# Editing an antibody against a bacterial YCII-related protein

The target was a bacterial YCII-related domain-containing protein.

Target sequence: MAHYLYRLTPVRGDLLVTGPTPTEAAHIAAHFTYLEALCRRGVVRLAGRTLDEGPDTFGLVIFDAVDESAARAVMEGDPAVVHGVMQARLWPFRIALP

Starting antibody Fv, numbered sequentially along each chain: VH: QVQLQESGPGLVKPSETLSLTCTVSGFSISKFNSHWVRQAPGKGLEWLGVIDKEGDAAYNTPFTSRLTISVDTSKNQFSLKLSSVTAADTAVYYCARVKWYRLDHWGQGTLVTVSS VL: EIVLTQSPDFQSVTPKEKVTITCRASQSFSYDVHWYQQKPDQSPKLLIKHVIVRASGIPSRFSGSGSGTDFTLTINSLEAEDAATYYCQQPSGMALTFGQGTKLEIK

A model of the two together, with the target as the first chain:
């Protein structure tokens, strides 16, 4: 197993400030359910977000996958990414300290 | 300065419609979701509903048949109508702005009494 | 449906005491909570945002903590002006859920 990281940022820049539309809210709820299920399966090691209330705020998912293709499938399977509420970028990741 | 101000009748008869308006200054309601919350005397906060700038609303389940929230972005106002009121609807009614998933600014509240 | 359960419902406290109020969510939906303070005859005011971050102008004696479904508001060295009712709140989509409230009175 290798470690990977994906970063999430809102596609609509003011999403977190204004609050979501009903459609956006549904996809965010599904996104949370998705990550929760992956945590229970031991795939996601850590998921969280920055607490700053500025334009650089982001979410972060650190997880395990057998290779980059599998890691990308995890990121692209996230309902927030699938439905274009959040955009995401993937990196291979080395955990240096526990 | 961000301000929200509730206005409307303080006394409503049973079975009639309670109608309130929130007038907003210091920000545009087209930028935020707009909420109504109420508090019966001596009781806790009860979320009623929300409306976005497009007029899409969501209501707390007990109120879905009686509650209408509307928005007028050109007047920077949003409104509440609660039909078929009873004494149980006596409460202080607050309008509030959501930012970052919380109510960061509240109106002062207006007491509406439902009484014959 | 998310239900937020606060504990205690009521507490009579002495100035300078440390006070702890808990909030438990029925589901692990957002892992985020906000706290409001409501003094008698006033509208609620934001106290703590995002579990741990004090709102602007809030004294450092107020702090928040928590993870999962369990959240805590702490008042270190209570002041008389802190006599109020405290509410936790959690978003759910466009909706908001409040806890039932915790009333603090000063002896």
């Amino acid at each position: 197993m290798a470690h990977y990281l994906y970063r999430l940022t809102p596609v609509r820049g003011d999403l977190l400030v204004t609050g979501p539309t009903p459609t956006e809210a549904a996809h965010i709820a599904a996104h949370f359910t998705y990550l929760e299920a992956l945590c229970r399966r031991g795939v996601v090691r850590l998921a969280g977000r920055t607490l700053d209330e500025g334009p650089d705020t982001f979410g972060l998912v650190i997880f395990d996958a057998v290779d980059e293709s599998a890691a990308r499938a995890v990121m692209e399977g996230d309902p927030a990414v699938v439905h274009g509420v959040m955009q995401a970028r993937l990196w291979p990741f080395r955990i240096a300290l526990p | 300065q961000v301000q929200l101000q509730e206005s409307g009748p303080g006394l409503v008869k049973p079975s009639e419609t309670l109608s309130l308006t929130c007038t907003v200054s210091g920000f545009s309601i087209s930028k935020f979701n707009s909420h109504w919350v109420r508090q019966a005397p001596g009781k806790g906060l009860e979320w009623l509903g929300v409306i976005d700038k497009e007029g899409d609303a969501a209501y707390n389940t007990p109120f879905t048949s009686r509650l209408t929230i509307s928005v007028d972005t050109s007047k920077n106002q949003f409104s509440l109508k609660l039909s078929s009121v009873t004494a149980a609807d006596t409460a202080v009614y607050y309008c509030a702005r959501v930012k970052w998933y919380r109510l960061d600014h509240w109106g002062q509240g207006t007491l509406v009494t439902v009484s014959s | 449906e998310i239900v937020l359960t606060q504990s205690p419902d009521f507490q009579s406290v002495t100035p300078k005491e440390k006070v702890t109020i808990t909030c438990r969510a029925s589901q692990s939906f957002s892992y985020d909570v906000h706290w409001y303070q409501q003094k008698p005859d006033q509208s609620p005011k934001l106290l703590i945002k995002h579990v741990i971050v004090r709102a602007s102008g809030i004294p450092s004696r107020f702090s928040g903590s928590g993870s999962g479904t369990d959240f805590t508001l702490t008042i270190n060295s209570l002041e008389a002006e802190d006599a109020a009712t405290y509410y936790c709140q959690q978003p759910s989509g466009m909706a908001l859920t409040f806890g039932q409230g915790t009333k603090l009175e000063i002896k």

Nothing was measured in a lab: the structures were predicted, and every effect was judged by computation.

Design 1. Light-chain F29V, in CDR-L1, left the modelled interface about the same. The phenylalanine had rested on target A29, whereas the smaller valine only grazed target F32, and heavy-chain N33 lost a hydrogen bond to the backbone of target P20. The ring seemed dispensable, but the starting antibody remained the working design.

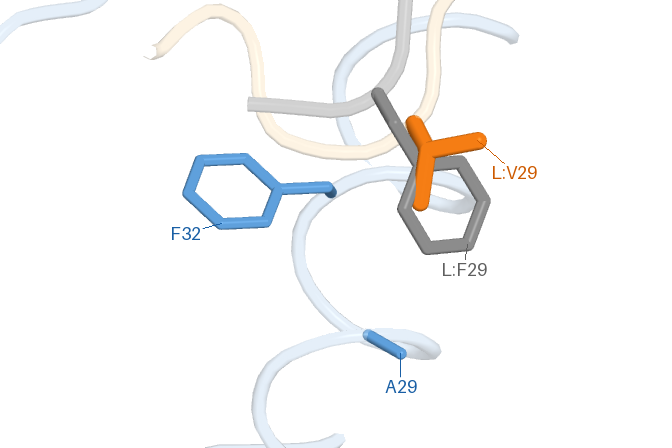
Light-chain F29V, with the old side chain in gray, the new one in orange, and target A29 and F32 in blue. Throughout, dashed lines are the polar contacts of just the one model drawn; the discussion ignores those that don't recur across predictions.

Design 2. With light-chain Y31K, also in CDR-L1, the modelled interface deteriorated. The tyrosine had lain against target F32 and hydrogen-bonded to target E36. Lysine could in principle pair with that glutamate, but it could not be placed reliably, so blaming the lost aromatic ring was only an inference.

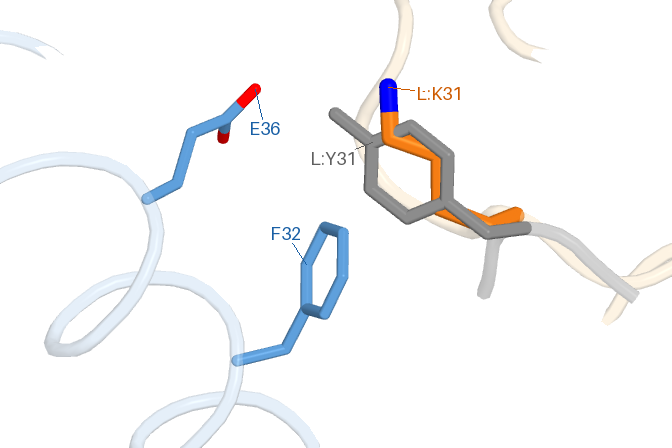
Light-chain Y31K, with target F32 and E36.

Design 3. Light-chain D32N made the modelled interface deteriorate. This CDR-L1 aspartate had formed a salt bridge with target R49. Asparagine has nearly the same shape without the charge, which suggested that the charge mattered, although the new residue's position was uncertain.

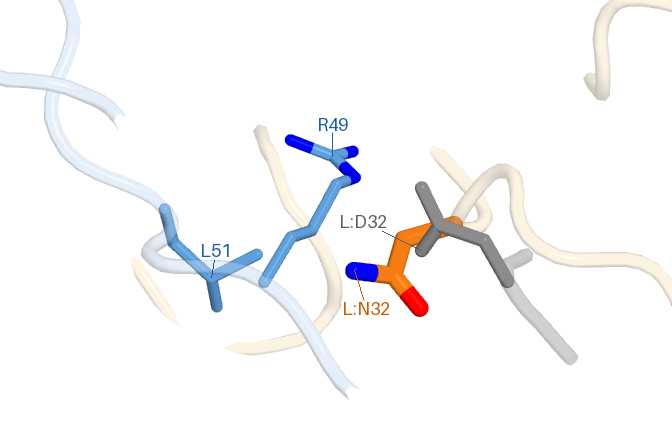
Light-chain D32N, with target R49 and L51.

Design 4. Heavy-chain D52S, in CDR-H2, improved the modelled interface. The aspartate had only brushed target T21 and P22, and the serine made no lasting contact, so no new interaction at this site explained the gain. Removing an unpartnered charge beside uncharged target residues may have helped. The edit joined the working design.

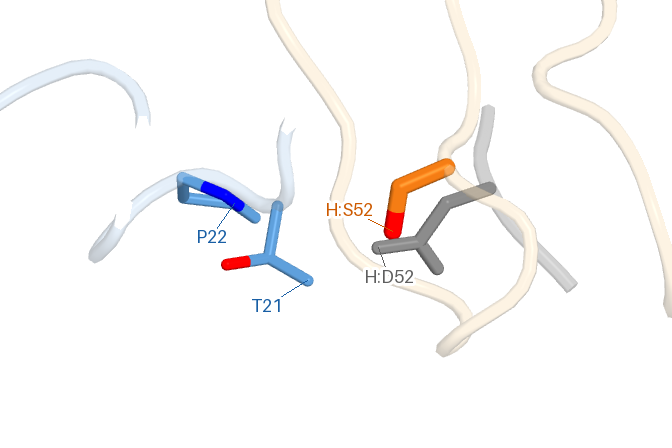
Heavy-chain D52S, with target T21 and P22.

Design 5. After light-chain S92R, in CDR-L3, the modelled interface deteriorated. Neither residue touched the target consistently. However, heavy-chain W100 lost a backbone hydrogen bond with target V17, and heavy-chain Y101 lost contact with target L16, so the bulky arginine may have disturbed CDR-H3 indirectly.

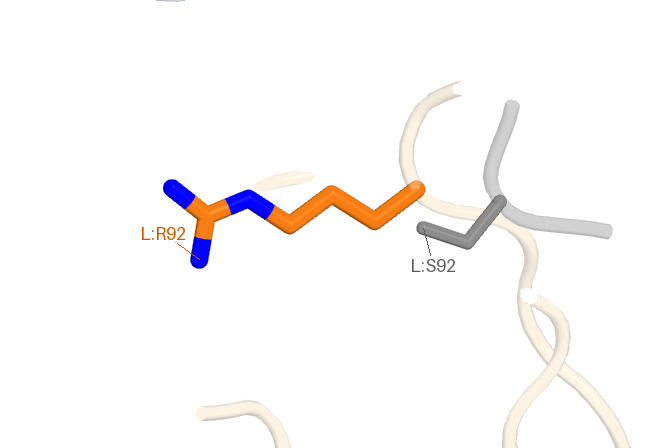
Light-chain S92R, with no target residue close enough to be drawn.

Design 6. Heavy-chain K99R, in CDR-H3, also led the modelled interface to deteriorate. Arginine kept the lysine's contact with target V17 and added a salt bridge to target E53. Yet heavy-chain W100 lost its packing and backbone bond with target V17, and heavy-chain Y101 left target L16. The broader side chain perhaps cost its neighbours more than it contributed.

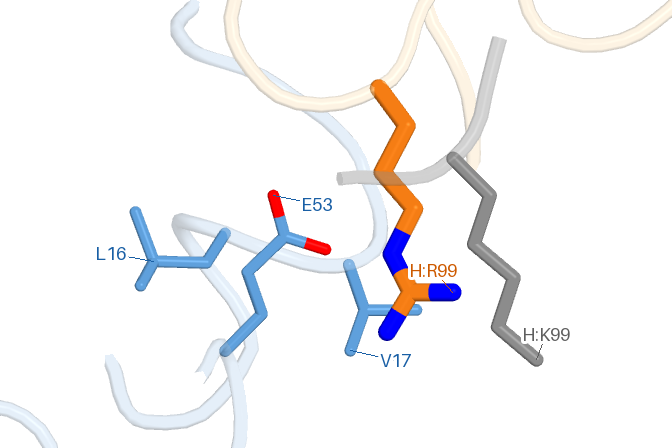
Heavy-chain K99R, with target L16, V17 and E53.

Design 7. Heavy-chain R102Y, in CDR-H3, improved the modelled interface greatly. The arginine's salt bridge with target E53 gave way to a tyrosine that both hydrogen-bonded to the glutamate and lay against it, while heavy-chain K99 took over the charge pairing. Heavy-chain S52 now met target P22, and heavy-chain K53 bonded to the backbone of target G19, although heavy-chain W100 lost contacts with target V17 and E53. The glutamate seemed better served by a ring and a lysine together. The edit was carried forward.

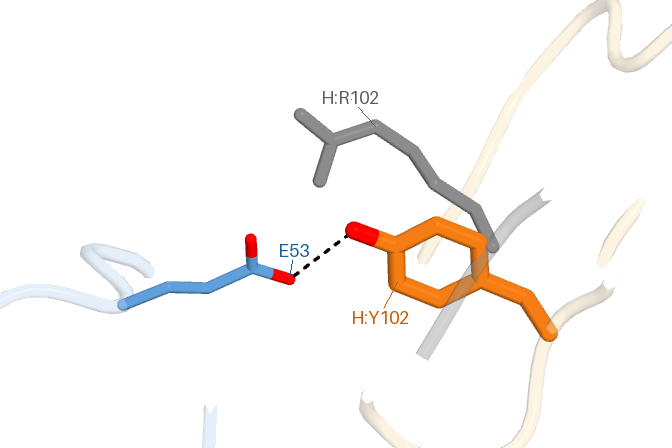
Heavy-chain R102Y, with target E53.

Design 8. With light-chain G93L, in CDR-L3, the modelled interface deteriorated. Glycine had skimmed target A25, and leucine added only a faint touch on target A29. Heavy-chain E54 and light-chain M94 both came off target T21, and heavy-chain K53 lost its bond to target G19. The loop may have needed glycine's small size or flexibility.

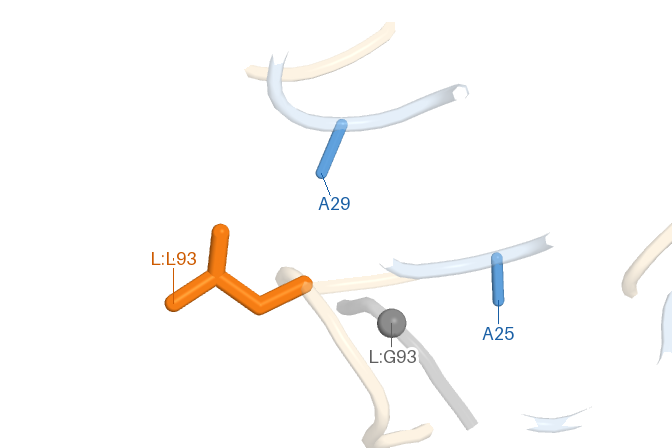
Light-chain G93L, with target A25 and A29.

Design 9. Heavy-chain K31L, in CDR-H1, caused the modelled interface to deteriorate. Both residues made only marginal contact with target T18, which explained little. The losses lay elsewhere: the bond from heavy-chain K53 to target G19, and the contact of light-chain M94 with target T21.

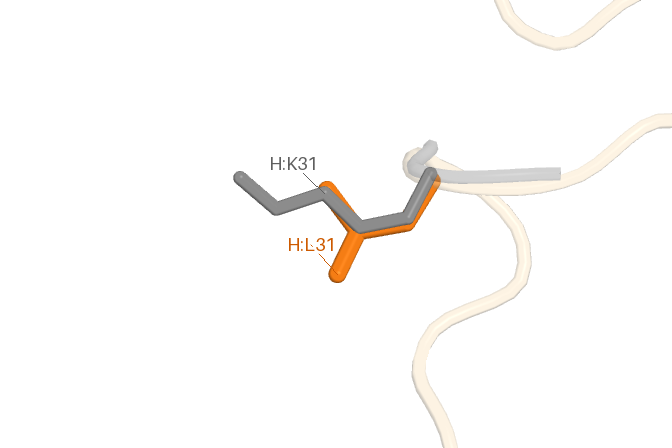
Heavy-chain K31L, with no target residue near enough to be shown.

Design 10. Heavy-chain K99N made the modelled interface deteriorate sharply. Lysine had leaned on target V17 and paired with target E53, whereas the short, neutral asparagine scarcely reached either of them or target L16. Heavy-chain W100 also lost its packing against target L15, P20 and I28. Both reach and charge probably counted.

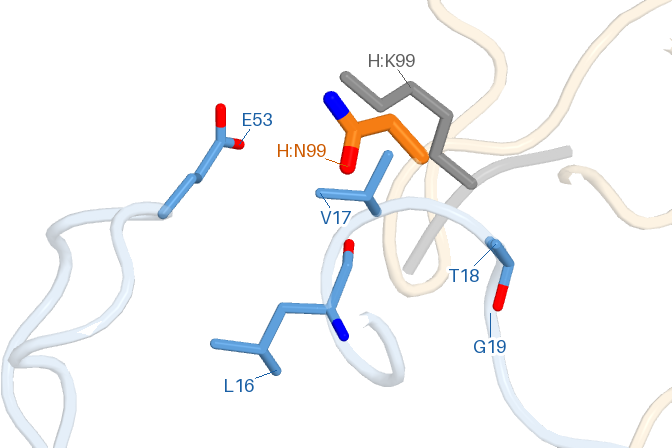
Heavy-chain K99N, with target L16, V17, T18, G19 and E53.

Design 11. Following heavy-chain Y102L, the modelled interface deteriorated severely. Leucine kept neither the hydrogen bond nor the packing with target E53, and CDR-H2 lost contacts with target G19, T21 and P22. Hydrophobic bulk alone appeared a poor partner for a carboxylate, to which both tyrosine and arginine could donate a hydrogen bond.

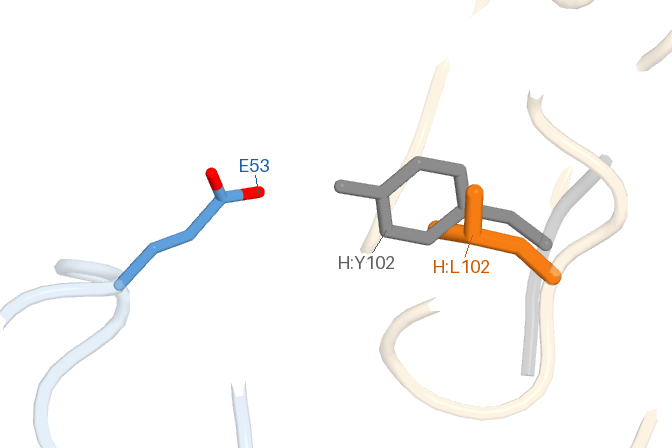
Heavy-chain Y102L, with target E53.

Design 12. The edit was heavy-chain S52T, and the modelled interface deteriorated. Threonine sat against target P22 as serine had, and heavy-chain F32 even gained contact with target V17, so the contacts did not explain the result. Since serine also outperformed aspartate, a very small side chain may have fitted best.

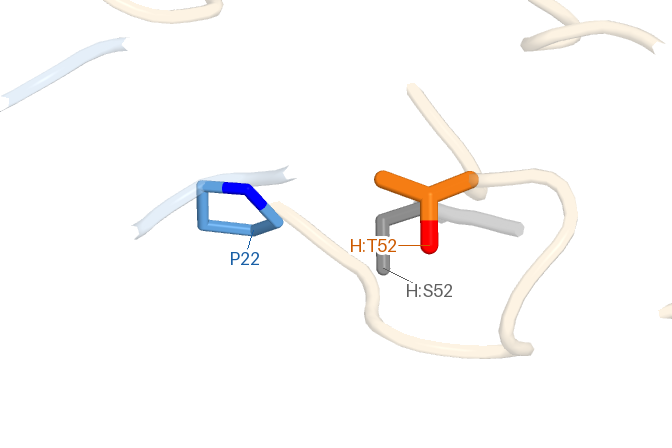
Heavy-chain S52T, with target P22.

Design 13. With light-chain S30M, in CDR-L1, the modelled interface improved. Serine had hardly reached target F32, but methionine extended across F32, L35 and E36 on a target helix. That added nonpolar surface apparently outweighed two losses, the hydrogen bond from light-chain Y31 to target E36 and the contact of light-chain M94 with target T21. The working design took on this edit.

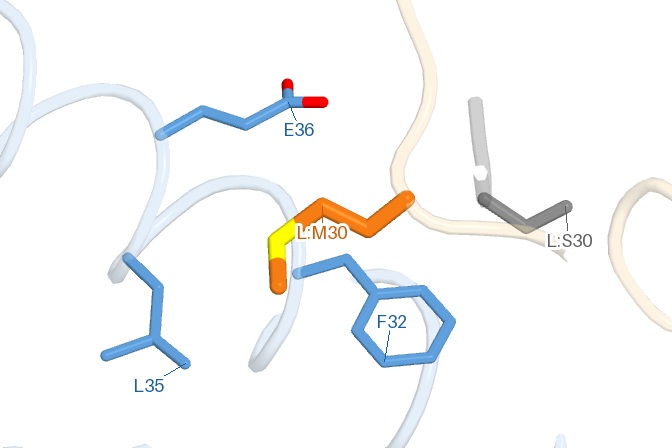
Light-chain S30M, with target F32, L35 and E36.

Design 14. Light-chain Y31L led the modelled interface to deteriorate. Leucine still rested on target F32, so the contacts offered no clear cause. With lysine and leucine both falling short of tyrosine, a flat aromatic ring seemed the better match for that phenylalanine.

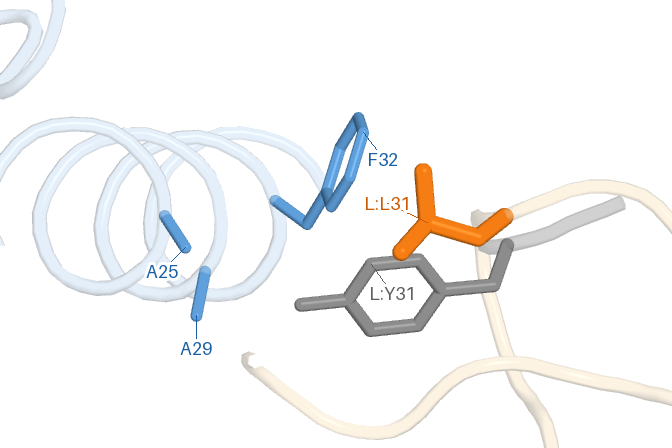
Light-chain Y31L, with target A25, A29 and F32.

Design 15. Heavy-chain K99Q brought a large deterioration in the modelled interface. Glutamine still reached target V17 and E53, but a neutral hydrogen bond replaced the salt bridge. Heavy-chain K53 lost a bond to target T18, and light-chain M30 slipped off target L35 and E36. Taken with asparagine and arginine, this suggested a need for positive charge on a slender side chain.

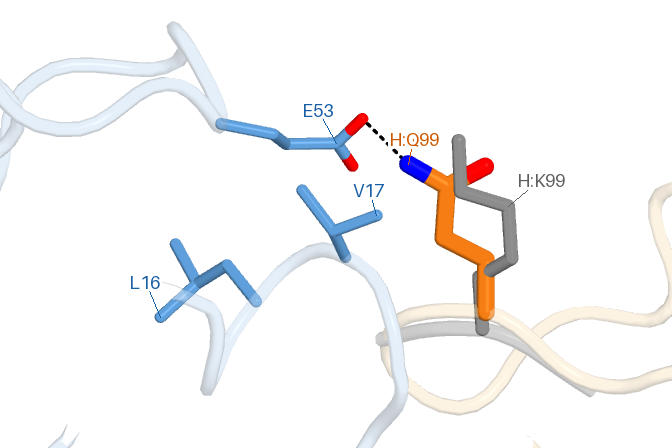
Heavy-chain K99Q, with target L16, V17 and E53.

Design 16. After light-chain M94V, in CDR-L3, the modelled interface held roughly level. Valine kept the methionine's contacts with target P22 and A25 and added target A26, while CDR-H2 traded some contacts for others. This nonpolar patch seemed to accept either side chain, and the working design kept methionine.

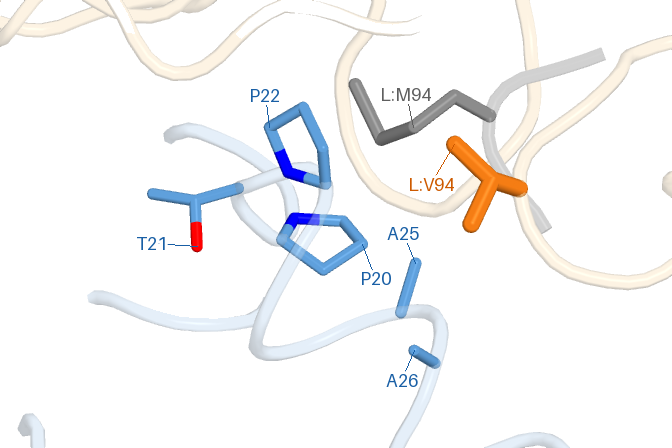
Light-chain M94V, with target P20, T21, P22, A25 and A26.

Design 17. Heavy-chain K53P, in CDR-H2, made the modelled interface deteriorate. The lysine had sat near the like charge of target R12, but it had also hydrogen-bonded to target T18 and the backbone of target G19. Proline, which cannot donate such bonds and constrains a loop, held no stable contact. Those costs probably exceeded any relief from repulsion.

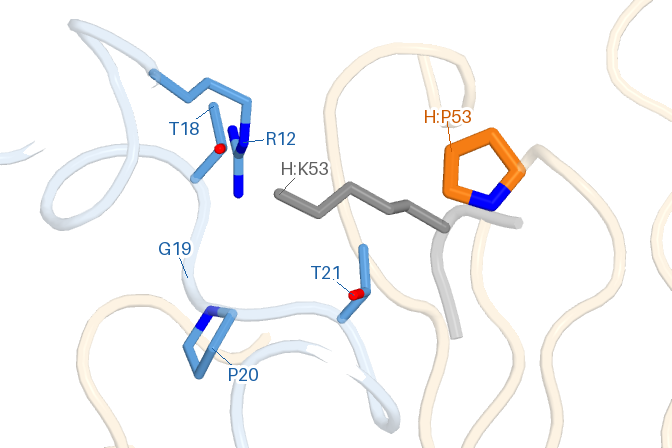
Heavy-chain K53P, with target R12, T18, G19, P20 and T21.

Design 18. With heavy-chain Y101V, in CDR-H3, the modelled interface deteriorated greatly. Tyrosine had lain against target P20, whereas valine made no consistent contact. Several CDR-H1 and CDR-H2 contacts with target T18 and P22 also went, and gains elsewhere did not compensate. Aromatic rings pack well against proline, and valine was probably too short to substitute.

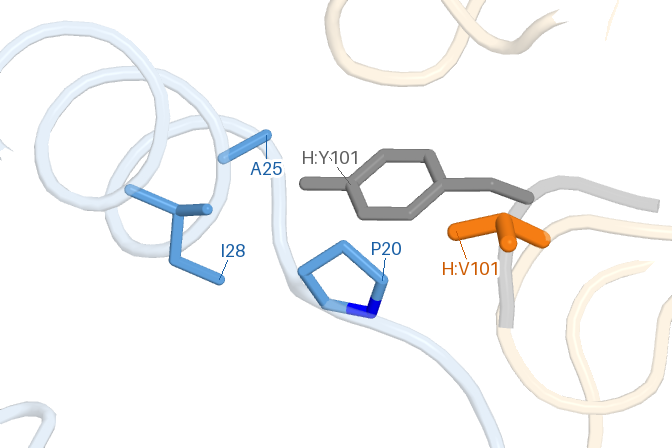
Heavy-chain Y101V, with target P20, A25 and I28.

The best overall was design 13, which combined heavy-chain D52S and R102Y with light-chain S30M. Its interface was predicted with confidence and was greatly improved over that of the starting antibody.

Final sequence: VH: QVQLQESGPGLVKPSETLSLTCTVSGFSISKFNSHWVRQAPGKGLEWLGVISKEGDAAYNTPFTSRLTISVDTSKNQFSLKLSSVTAADTAVYYCARVKWYYLDHWGQGTLVTVSS VL: EIVLTQSPDFQSVTPKEKVTITCRASQSFMYDVHWYQQKPDQSPKLLIKHVIVRASGIPSRFSGSGSGTDFTLTINSLEAEDAATYYCQQPSGMALTFGQGTKLEIK

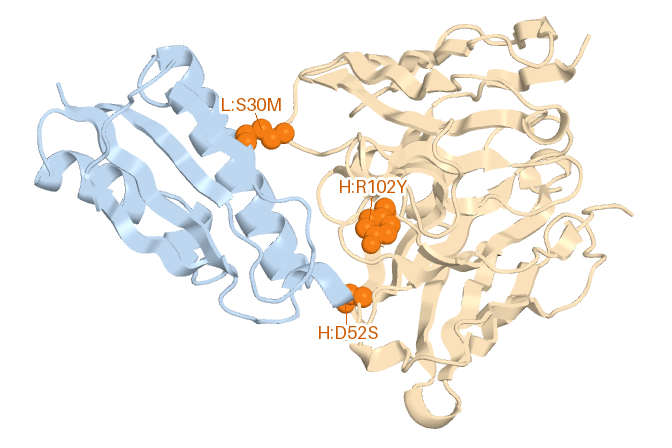
The whole final complex, with the target in pale blue, the binder in pale orange, and the side chains that differ from the start as orange spheres.

Above all, the predictions favored giving target E53 two complementary heavy-chain partners: a lysine at 99 for the salt bridge, and a tyrosine at 102 for hydrogen bonding and packing. Light-chain K49 and H50 also engaged that glutamate, though neither was edited. Opposite target R49, a negative charge was preferred at light-chain 32.

Along target L15 to P22, the predictions favored an aromatic ring at heavy-chain 101, a hydrogen-bonding lysine at heavy-chain 53 and a small serine at heavy-chain 52, with the unedited heavy-chain W100 supplying broad nonpolar packing. Around target F32, they favored a long nonpolar side chain at light-chain 30 beside an aromatic one at light-chain 31. Light-chain 29 and 94 tolerated valine.

The predictions went against neutralizing heavy-chain K99 or light-chain D32, replacing the contacting tyrosines with aliphatic residues, and placing arginine at light-chain 92 or leucine at light-chain 93 or heavy-chain 31, where there was little target to touch. Even a new salt bridge was not favored when it came with the loss of neighbouring CDR-H3 contacts.